# Nanobody variants against a DUF2489 protein

The target is a DUF2489 domain-containing protein from Gammaproteobacteria.

Target sequence: MPYVPAPVIEKLYAFETMSLEQEKIAACEHAKALLNNNSLFIDRVTELSYIGNRIYGQCWETEFHVFGLIASEADHLPLEKVRPLCSKGFLEKSDKEVSELIDFYSQDVENACKAILSKFSNV

Starting nanobody, numbered sequentially along the chain: ELQLVESGGGLVQAGGSLTVSCAASGRTLRKFLMGWSRQAPGKERELVAGIASRGNANYADSVKGRFTISRDNAKNTLYLQMNSLKPEDTAMYYCAASGPSSDSSSGSSYVTYWGQGTQVTVSG

Backbone model:
């Protein structure tokens, strides 16, 4: 086997120890936030879809499923960091679409958030 | 009504390659969460590849590095390129699409549509 220097091994080890437990913690924080209000809805839904894919390999038929399809449906809507680059008219239209998504998916998002907290919360 | 029709399955030797396709009609696929699943005799159905509308893809560990999912929105078609095929890849391959439900009477805001499947058989 080829020699691997100790600093390279430590870097790889550090990345792996942060991965799964950090993902579960992040999922719970996003779920709590979504249950509290709709701030950063597109950002949190998008991140939850990625978290589900990283935890399970894919989000289908898991508590993350609804986030995956919302993120796909909303791929034209700006994330928070992109909003300063958008025109006022575009943001007004986008915010109306976000509100419609929130209303349409509200029950399934609530159910998914509660399922995440039930499964991964250490409280 | 979204309808999904798979094609491109067949018999192939181990180590070979095959592309399966999924043509959609009735609605555009552009915004749908799309995926390929498979089911071999005596086994549970397994989602092997998924792709979101932005093109970001995910794969089951059993197929990573060998399979590539892609979509062509202009042709309303989903693809699965399968390379380095093994006998264990023998299965019925199903196209799946998940998106908003047009029928809210089910109590769910979204639905998953499935195709009829296309058979892939890998002989050793």
């Amino acid at each position: 086997m080829p020699y691997v220097p100790a600093p390279v091994i430590e870097k790889l080890y550090a990345f792996e120890t942060m991965s799964l437990e950090q993902e579960k913690i992040a999922a719970c924080e996003h779920a709590k936030a979504l249950l509290n209000n709709n701030s950063l809805f597109i950002d949190r839904v998008t991140e939850l879809s990625y978290i589900g894919n990283r935890i399970y390999g894919q989000c289908w038929e898991t508590e993350f499923h609804v986030f995956g399809l919302i993120a796909s449906e909303a791929d034209h809507l700006p994330l928070e960091k992109v909003r300063p680059l958008c025109s006022k008219g575009f943001l007004e239209k986008s915010d109306k679409e976000v509100s419609e998504l929130i209303d349409f998916y509200s029950q399934d998002v609530e159910n998914a958030c509660k399922a995440i907290l039930s499964k991964f919360s250490n409280v | 009504e979204l309808q999904l029709v798979e094609s491109g399955g067949g018999l192939v030797q181990a180590g070979g390659s095959l592309t399966v396709s999924c043509a959609a009609s009735g609605r555009t696929l552009r915004k749908f969460l799309m995926g390929w699943s498979r089911q071999a005799p005596g086994k549970e159905r397994e989602l092997v590849a998924g792709i979101a509308s932005r093109g970001n893809a995910n794969y089951a560990d059993s197929v990573k590095g060998r399979f590539t999912i892609s979509r062509d929105n202009a042709k309303n078609t989903l693809y699965l390129q399968m390379n380095s095929l093994k006998p264990e890849d023998t299965a019925m391959y199903y196209c799946a699409a998940s998106g908003p439900s047009s029928d809210s009477s089910s109590g769910s805001s979204y639905v998953t549509y499935w195709g009829q499947g296309t058979q892939v058989t890998v002989s050793g």

All structures and binding effects described here are computed rather than measured.

## The patch around target W60 and G68

L33A/A52Y is a far poorer predicted binder than the start. In CDR1, L33 lies against target W60, G68 and L69, whereas alanine reaches only W60. In CDR2, the tyrosine gains contacts with target W60 and G68, but its ring apparently cannot stand in for the leucine.

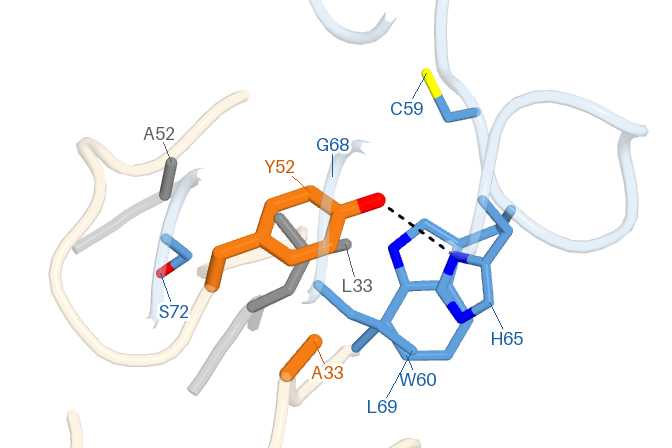
L33A/A52Y beside target W60, G68 and L69, with old side chains gray, new ones orange and target residues blue. Only one of the repeated predictions is pictured each time, with dashes for its possible hydrogen bonds; some don't hold up in repeat predictions, and the text doesn't count them.

L33V/S109L comes out far behind in the prediction, with no reliable placement on the target. Valine shortens the binder's reach toward target G68 and L69, and leucine removes the CDR3 hydroxyl that hydrogen-bonds to target D108. Either could be responsible.

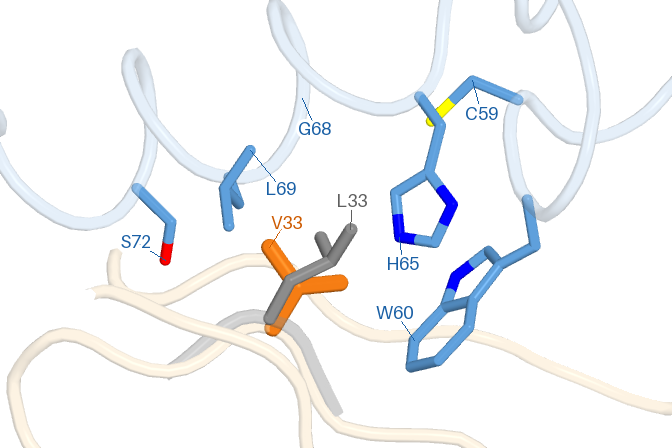
L33V overlaid on the earlier pose, near target W60, G68 and L69.

## CDR2 and the neighboring loops

With N58G/S108G, predicted affinity increases, and this variant becomes the incumbent. In CDR2, N58 rests against target N53 and Q58 and hydrogen-bonds to the G57 backbone; glycine merely grazes them. In CDR3, position 108 gives up a marginal contact. Elsewhere, binder M34 gains a backbone hydrogen bond to target W60, and framework L47 trades target Q58 for E61. The glycines may let the binder settle more comfortably, though their effects cannot be separated.

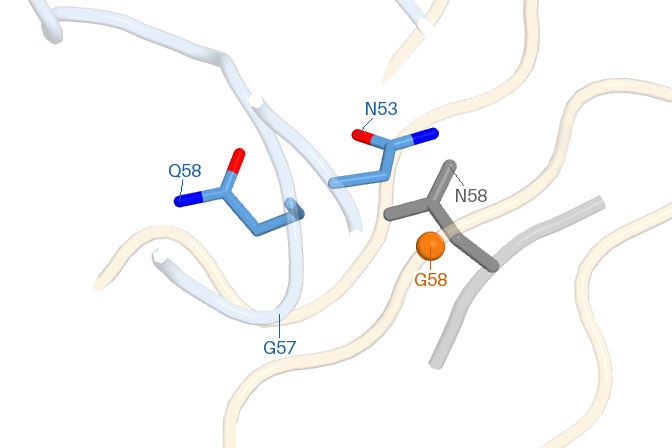
N58G beside target N53, G57 and Q58.

M34T/S53G is a poorer predicted binder than the incumbent. The pose changes, CDR1 position 34 loses its new bond to target W60, and position 53 keeps only a light touch where serine engages target S72 and D75. Since the W60 bond uses the binder's backbone, any effect of threonine is probably indirect.

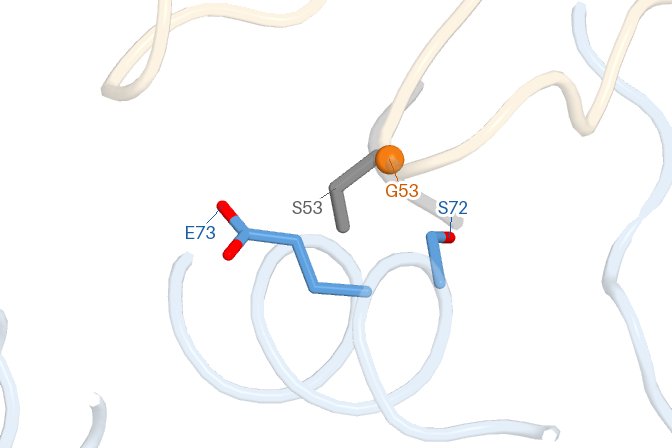
S53G near target S72 and E73, with the old binder overlaid on the new pose.

For A52Y/T112M, predicted affinity decreases sharply. Both larger residues add contacts: tyrosine meets target C59 and G68 and bonds to the S49 backbone, while the CDR3 methionine extends beyond target W60 to E61 and H65. But binder M34 loses target W60, L47 loses E61, and S53 loses D75. The extra bulk seems to unseat existing interactions.

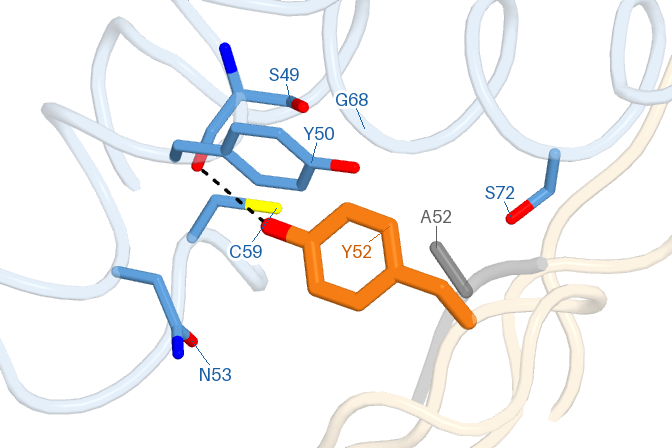
A52Y among target S49, C59, G68 and S72.

Y59R/A97V falls far behind in the prediction. CDR2 position 59 keeps its backbone pairing with target G57, and CDR3 position 97 still only brushes target W60, so the local contacts explain little. The cost may be indirect, as binder M34 loses its bond to target W60, and binder S98 and P100 lose packing against target H65 and E73, respectively.

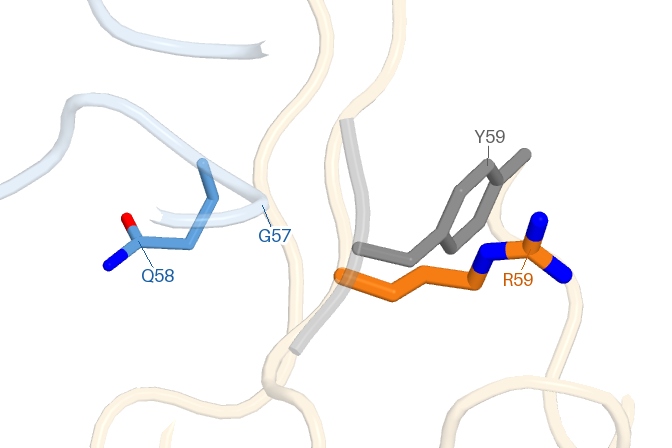
Y59R beside target G57 and Q58.

## CDR3, the target helices and the adjoining loop

G58T/S98G is a much poorer predicted binder, and the complex cannot be modelled with confidence. In the incumbent, CDR3 S98 sits against target W60 and H65 and hydrogen-bonds to the histidine. Glycine removes that side chain, while threonine at 58 may crowd the target loop around G57.

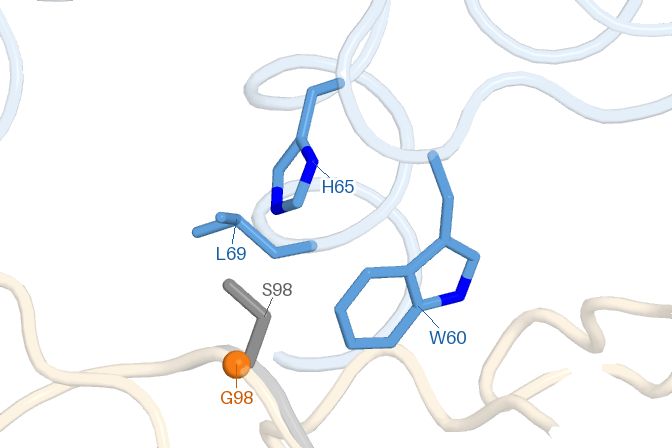
S98G overlaid on the earlier pose, near target W60, H65 and L69.

Predicted affinity decreases steeply with G58N/P100A, and no dependable pose emerges. In CDR3, P100 lies against target E73 and F104, and its ring may also steady the loop. Because asparagine at 58 is compatible with the starting interface, the lost proline is the likelier cause, though it is not tested alone.

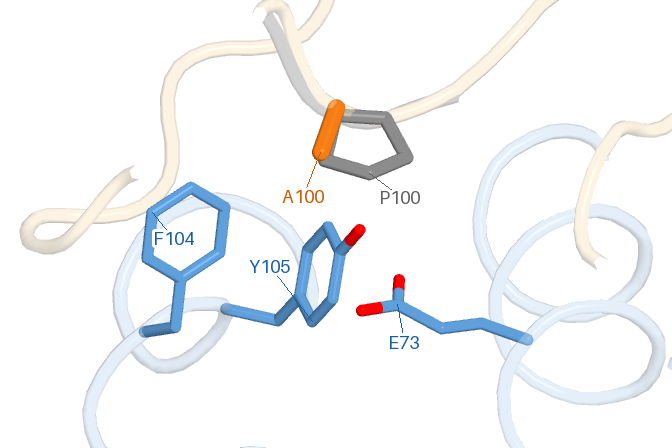
P100A overlaid on the earlier pose, near target E73, F104 and Y105.

The prediction puts Y59A/S109W far behind, without a trustworthy complex. Binder S109 tucks against target F104 and Y105 while bonding to D108, a niche that probably cannot hold tryptophan. Alanine at 59 could still offer its backbone to target G57, but loses a ring that may support CDR2.

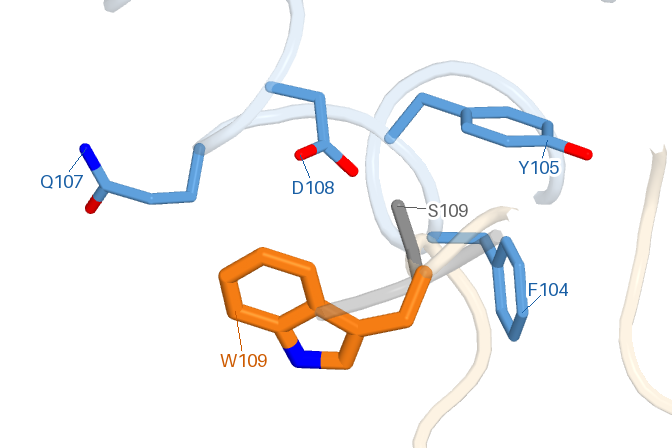
S109W overlaid on the earlier pose, near target F104, Y105 and D108.

L33H/Y110H is a far poorer predicted binder, and its placement is uncertain. In the incumbent, L33 spans target C59, W60, H65, G68 and L69, while CDR3 Y110 covers target H65, V66, L69 and D108. Two polar histidines plausibly suit this largely nonpolar patch less well.

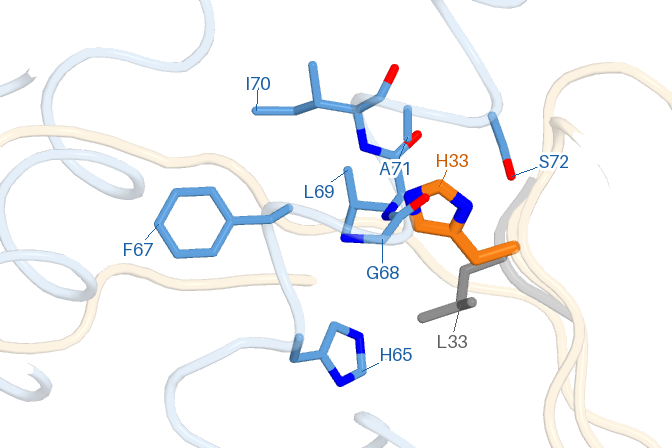
L33H overlaid on the earlier pose, along the target helix from H65 to S72.

With G58A/S109D, predicted affinity decreases greatly, leaving no reliable pose to inspect. Aspartate would put a negative charge beside target D108, where serine donates a hydrogen bond. Repulsion is a reasonable guess, but alanine at 58 also restricts the CDR2 backbone.

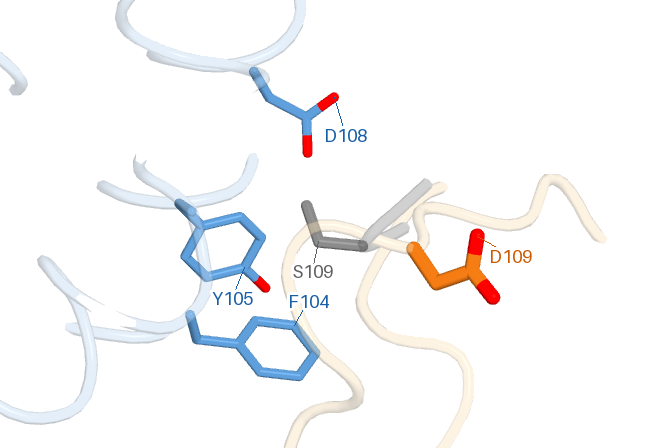
S109D overlaid on the earlier pose, near target F104, Y105 and D108.

S98Y/V111T ends far behind in the prediction and finds no convincing docked position. In CDR3, V111 has no persistent target contact, whereas S98 fits against target W60 and H65. Tyrosine may be too large there, although threonine could also alter the loop.

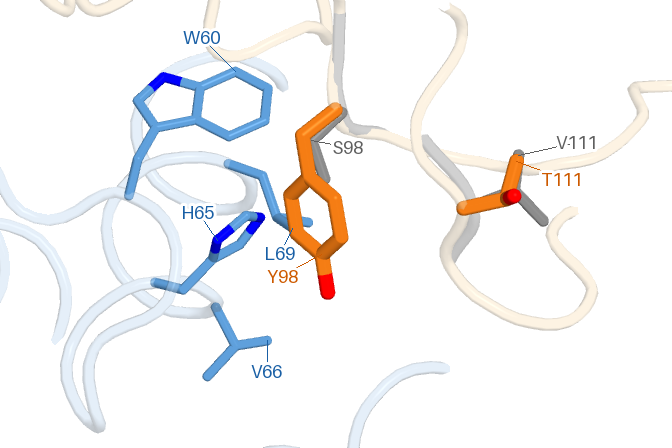
S98Y/V111T overlaid on the earlier pose, near target W60, H65, V66 and L69.

## The rim at target S72 and the surroundings of W60

S53G/G55D comes out ahead in the prediction and becomes the incumbent. Glycine gives up serine's packing against target S72 and D75 but keeps the backbone bond to S72, and binder A52 now rests on target G68. Neither residue at CDR2 position 55 makes lasting target contact, so any contribution from aspartate may come through loop shape or overall charge. S53G fares differently here than alongside M34T, which suggests that its partner change matters.

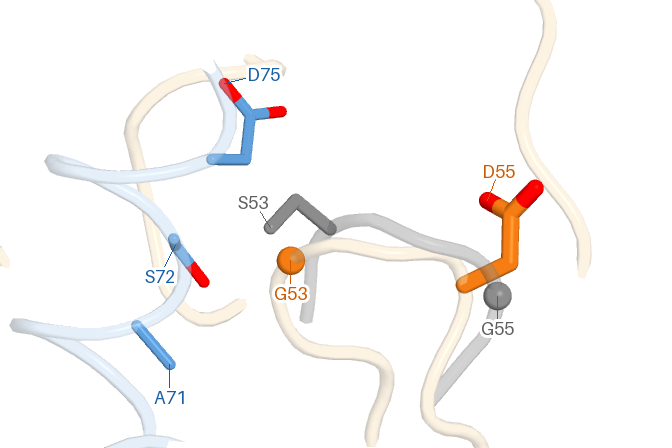
S53G/G55D beside target A71, S72 and D75.

G50P/S109A is a much poorer predicted binder than this incumbent. Proline in CDR2 firms up contact with target Q58 and W60, yet binder M34 loses its bond to W60 and binder T112 its packing there. Alanine at 109 forfeits the bonds to target D108 and the F104 backbone, along with the aromatic packing. Losses at both sites probably outweigh the gain.

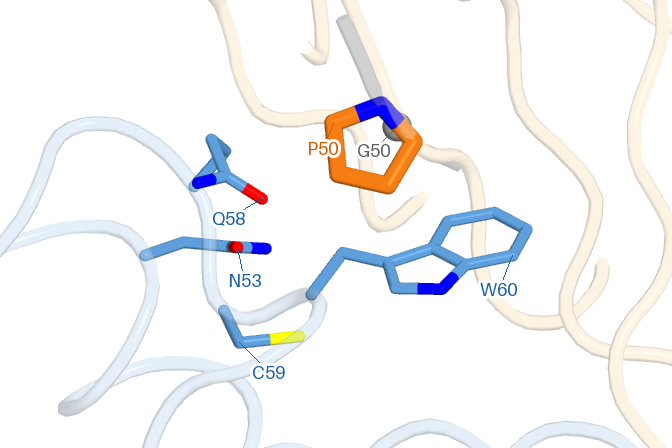
G50P beside target N53, Q58, C59 and W60.

For G58D/T112G, predicted affinity decreases sharply. The binder adopts another pose, in which neither position holds a contact. Glycine removes threonine's packing against target W60, and aspartate brings bulk and charge where the incumbent skims target G57 and Q58; either might drive the move.

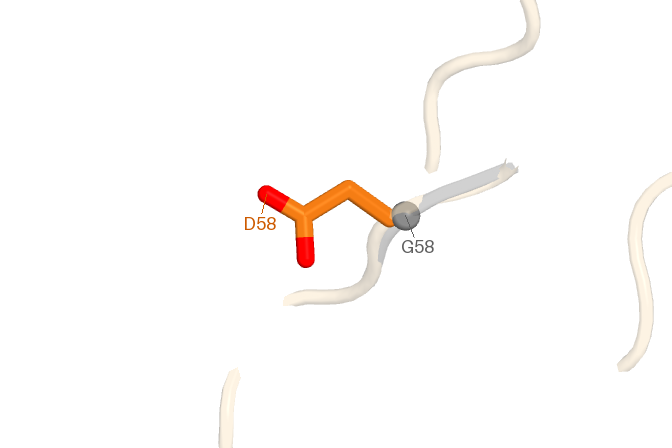
G58D with the old binder overlaid on the new pose and no target residue near enough to draw.

D55G/S98Y comes out far behind in the prediction. Tyrosine contacts target W60 and H65 but lacks serine's hydrogen bond to H65. The pose shifts, breaking the links from binder K31 to target D75 and H76 and the salt bridge from framework R45 to target E61. A ring wedging the surfaces apart would fit both S98Y variants, though losing D55 may also count.

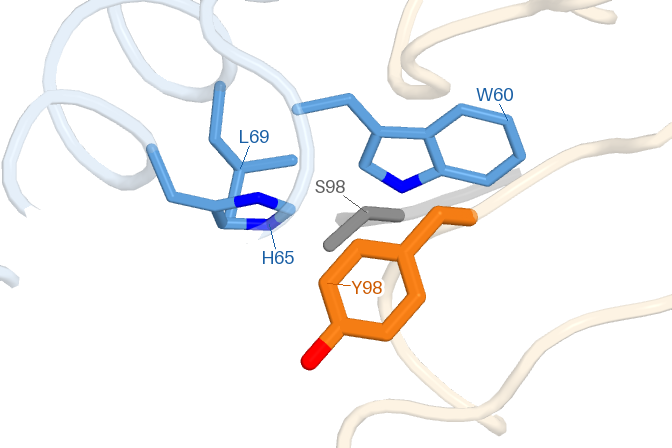
S98Y beside target W60, H65 and L69.

## The whole interface

The best design carries S53G/G55D/N58G/S108G. It is a far better predicted binder than the start, with a confidently modelled interface.

Final sequence: ELQLVESGGGLVQAGGSLTVSCAASGRTLRKFLMGWSRQAPGKERELVAGIAGRDNAGYADSVKGRFTISRDNAKNTLYLQMNSLKPEDTAMYYCAASGPSSDSSSGGSYVTYWGQGTQVTVSG

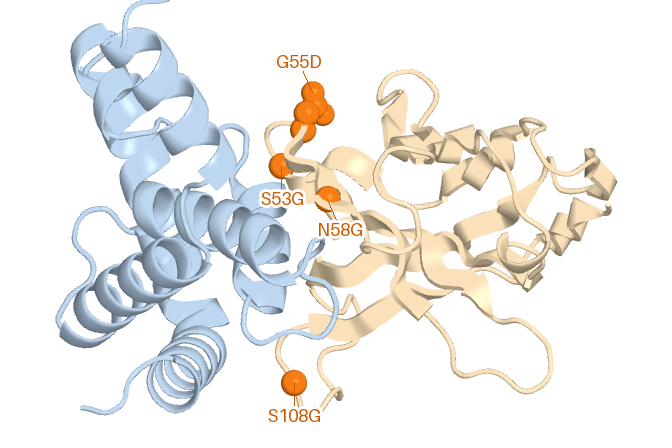
The final complex, with the target pale blue, the binder pale orange and side chains that differ from the start as orange spheres.

Because the changes come in pairs, preferences at single positions remain inferences. The predictions favor a nonpolar center, with binder L33 and Y110 covering the patch around target W60, H65 and L69, and binder L47, A96 and T112 flanking W60. They favor small hydroxyl side chains at binder 98 and 109, bonding to target H65 and D108, and keeping proline at 100.

At the rim, basic binder residues meet target acids: R30 and K31 pair with D75, and R45 with E61. Backbone bonds from binder M34, G53 and Y59 reach target W60, S72 and G57, respectively. The favored loops pair glycines at binder 58 and 108, and glycine at 53 with aspartate at 55.

The predictions argue against large rings at binder 52, 98 or 109, a shorter or polar residue at 33, and an acid facing target D108. Overall, they favor small residues that let the existing contacts settle over larger ones that add contacts at their neighbors' expense.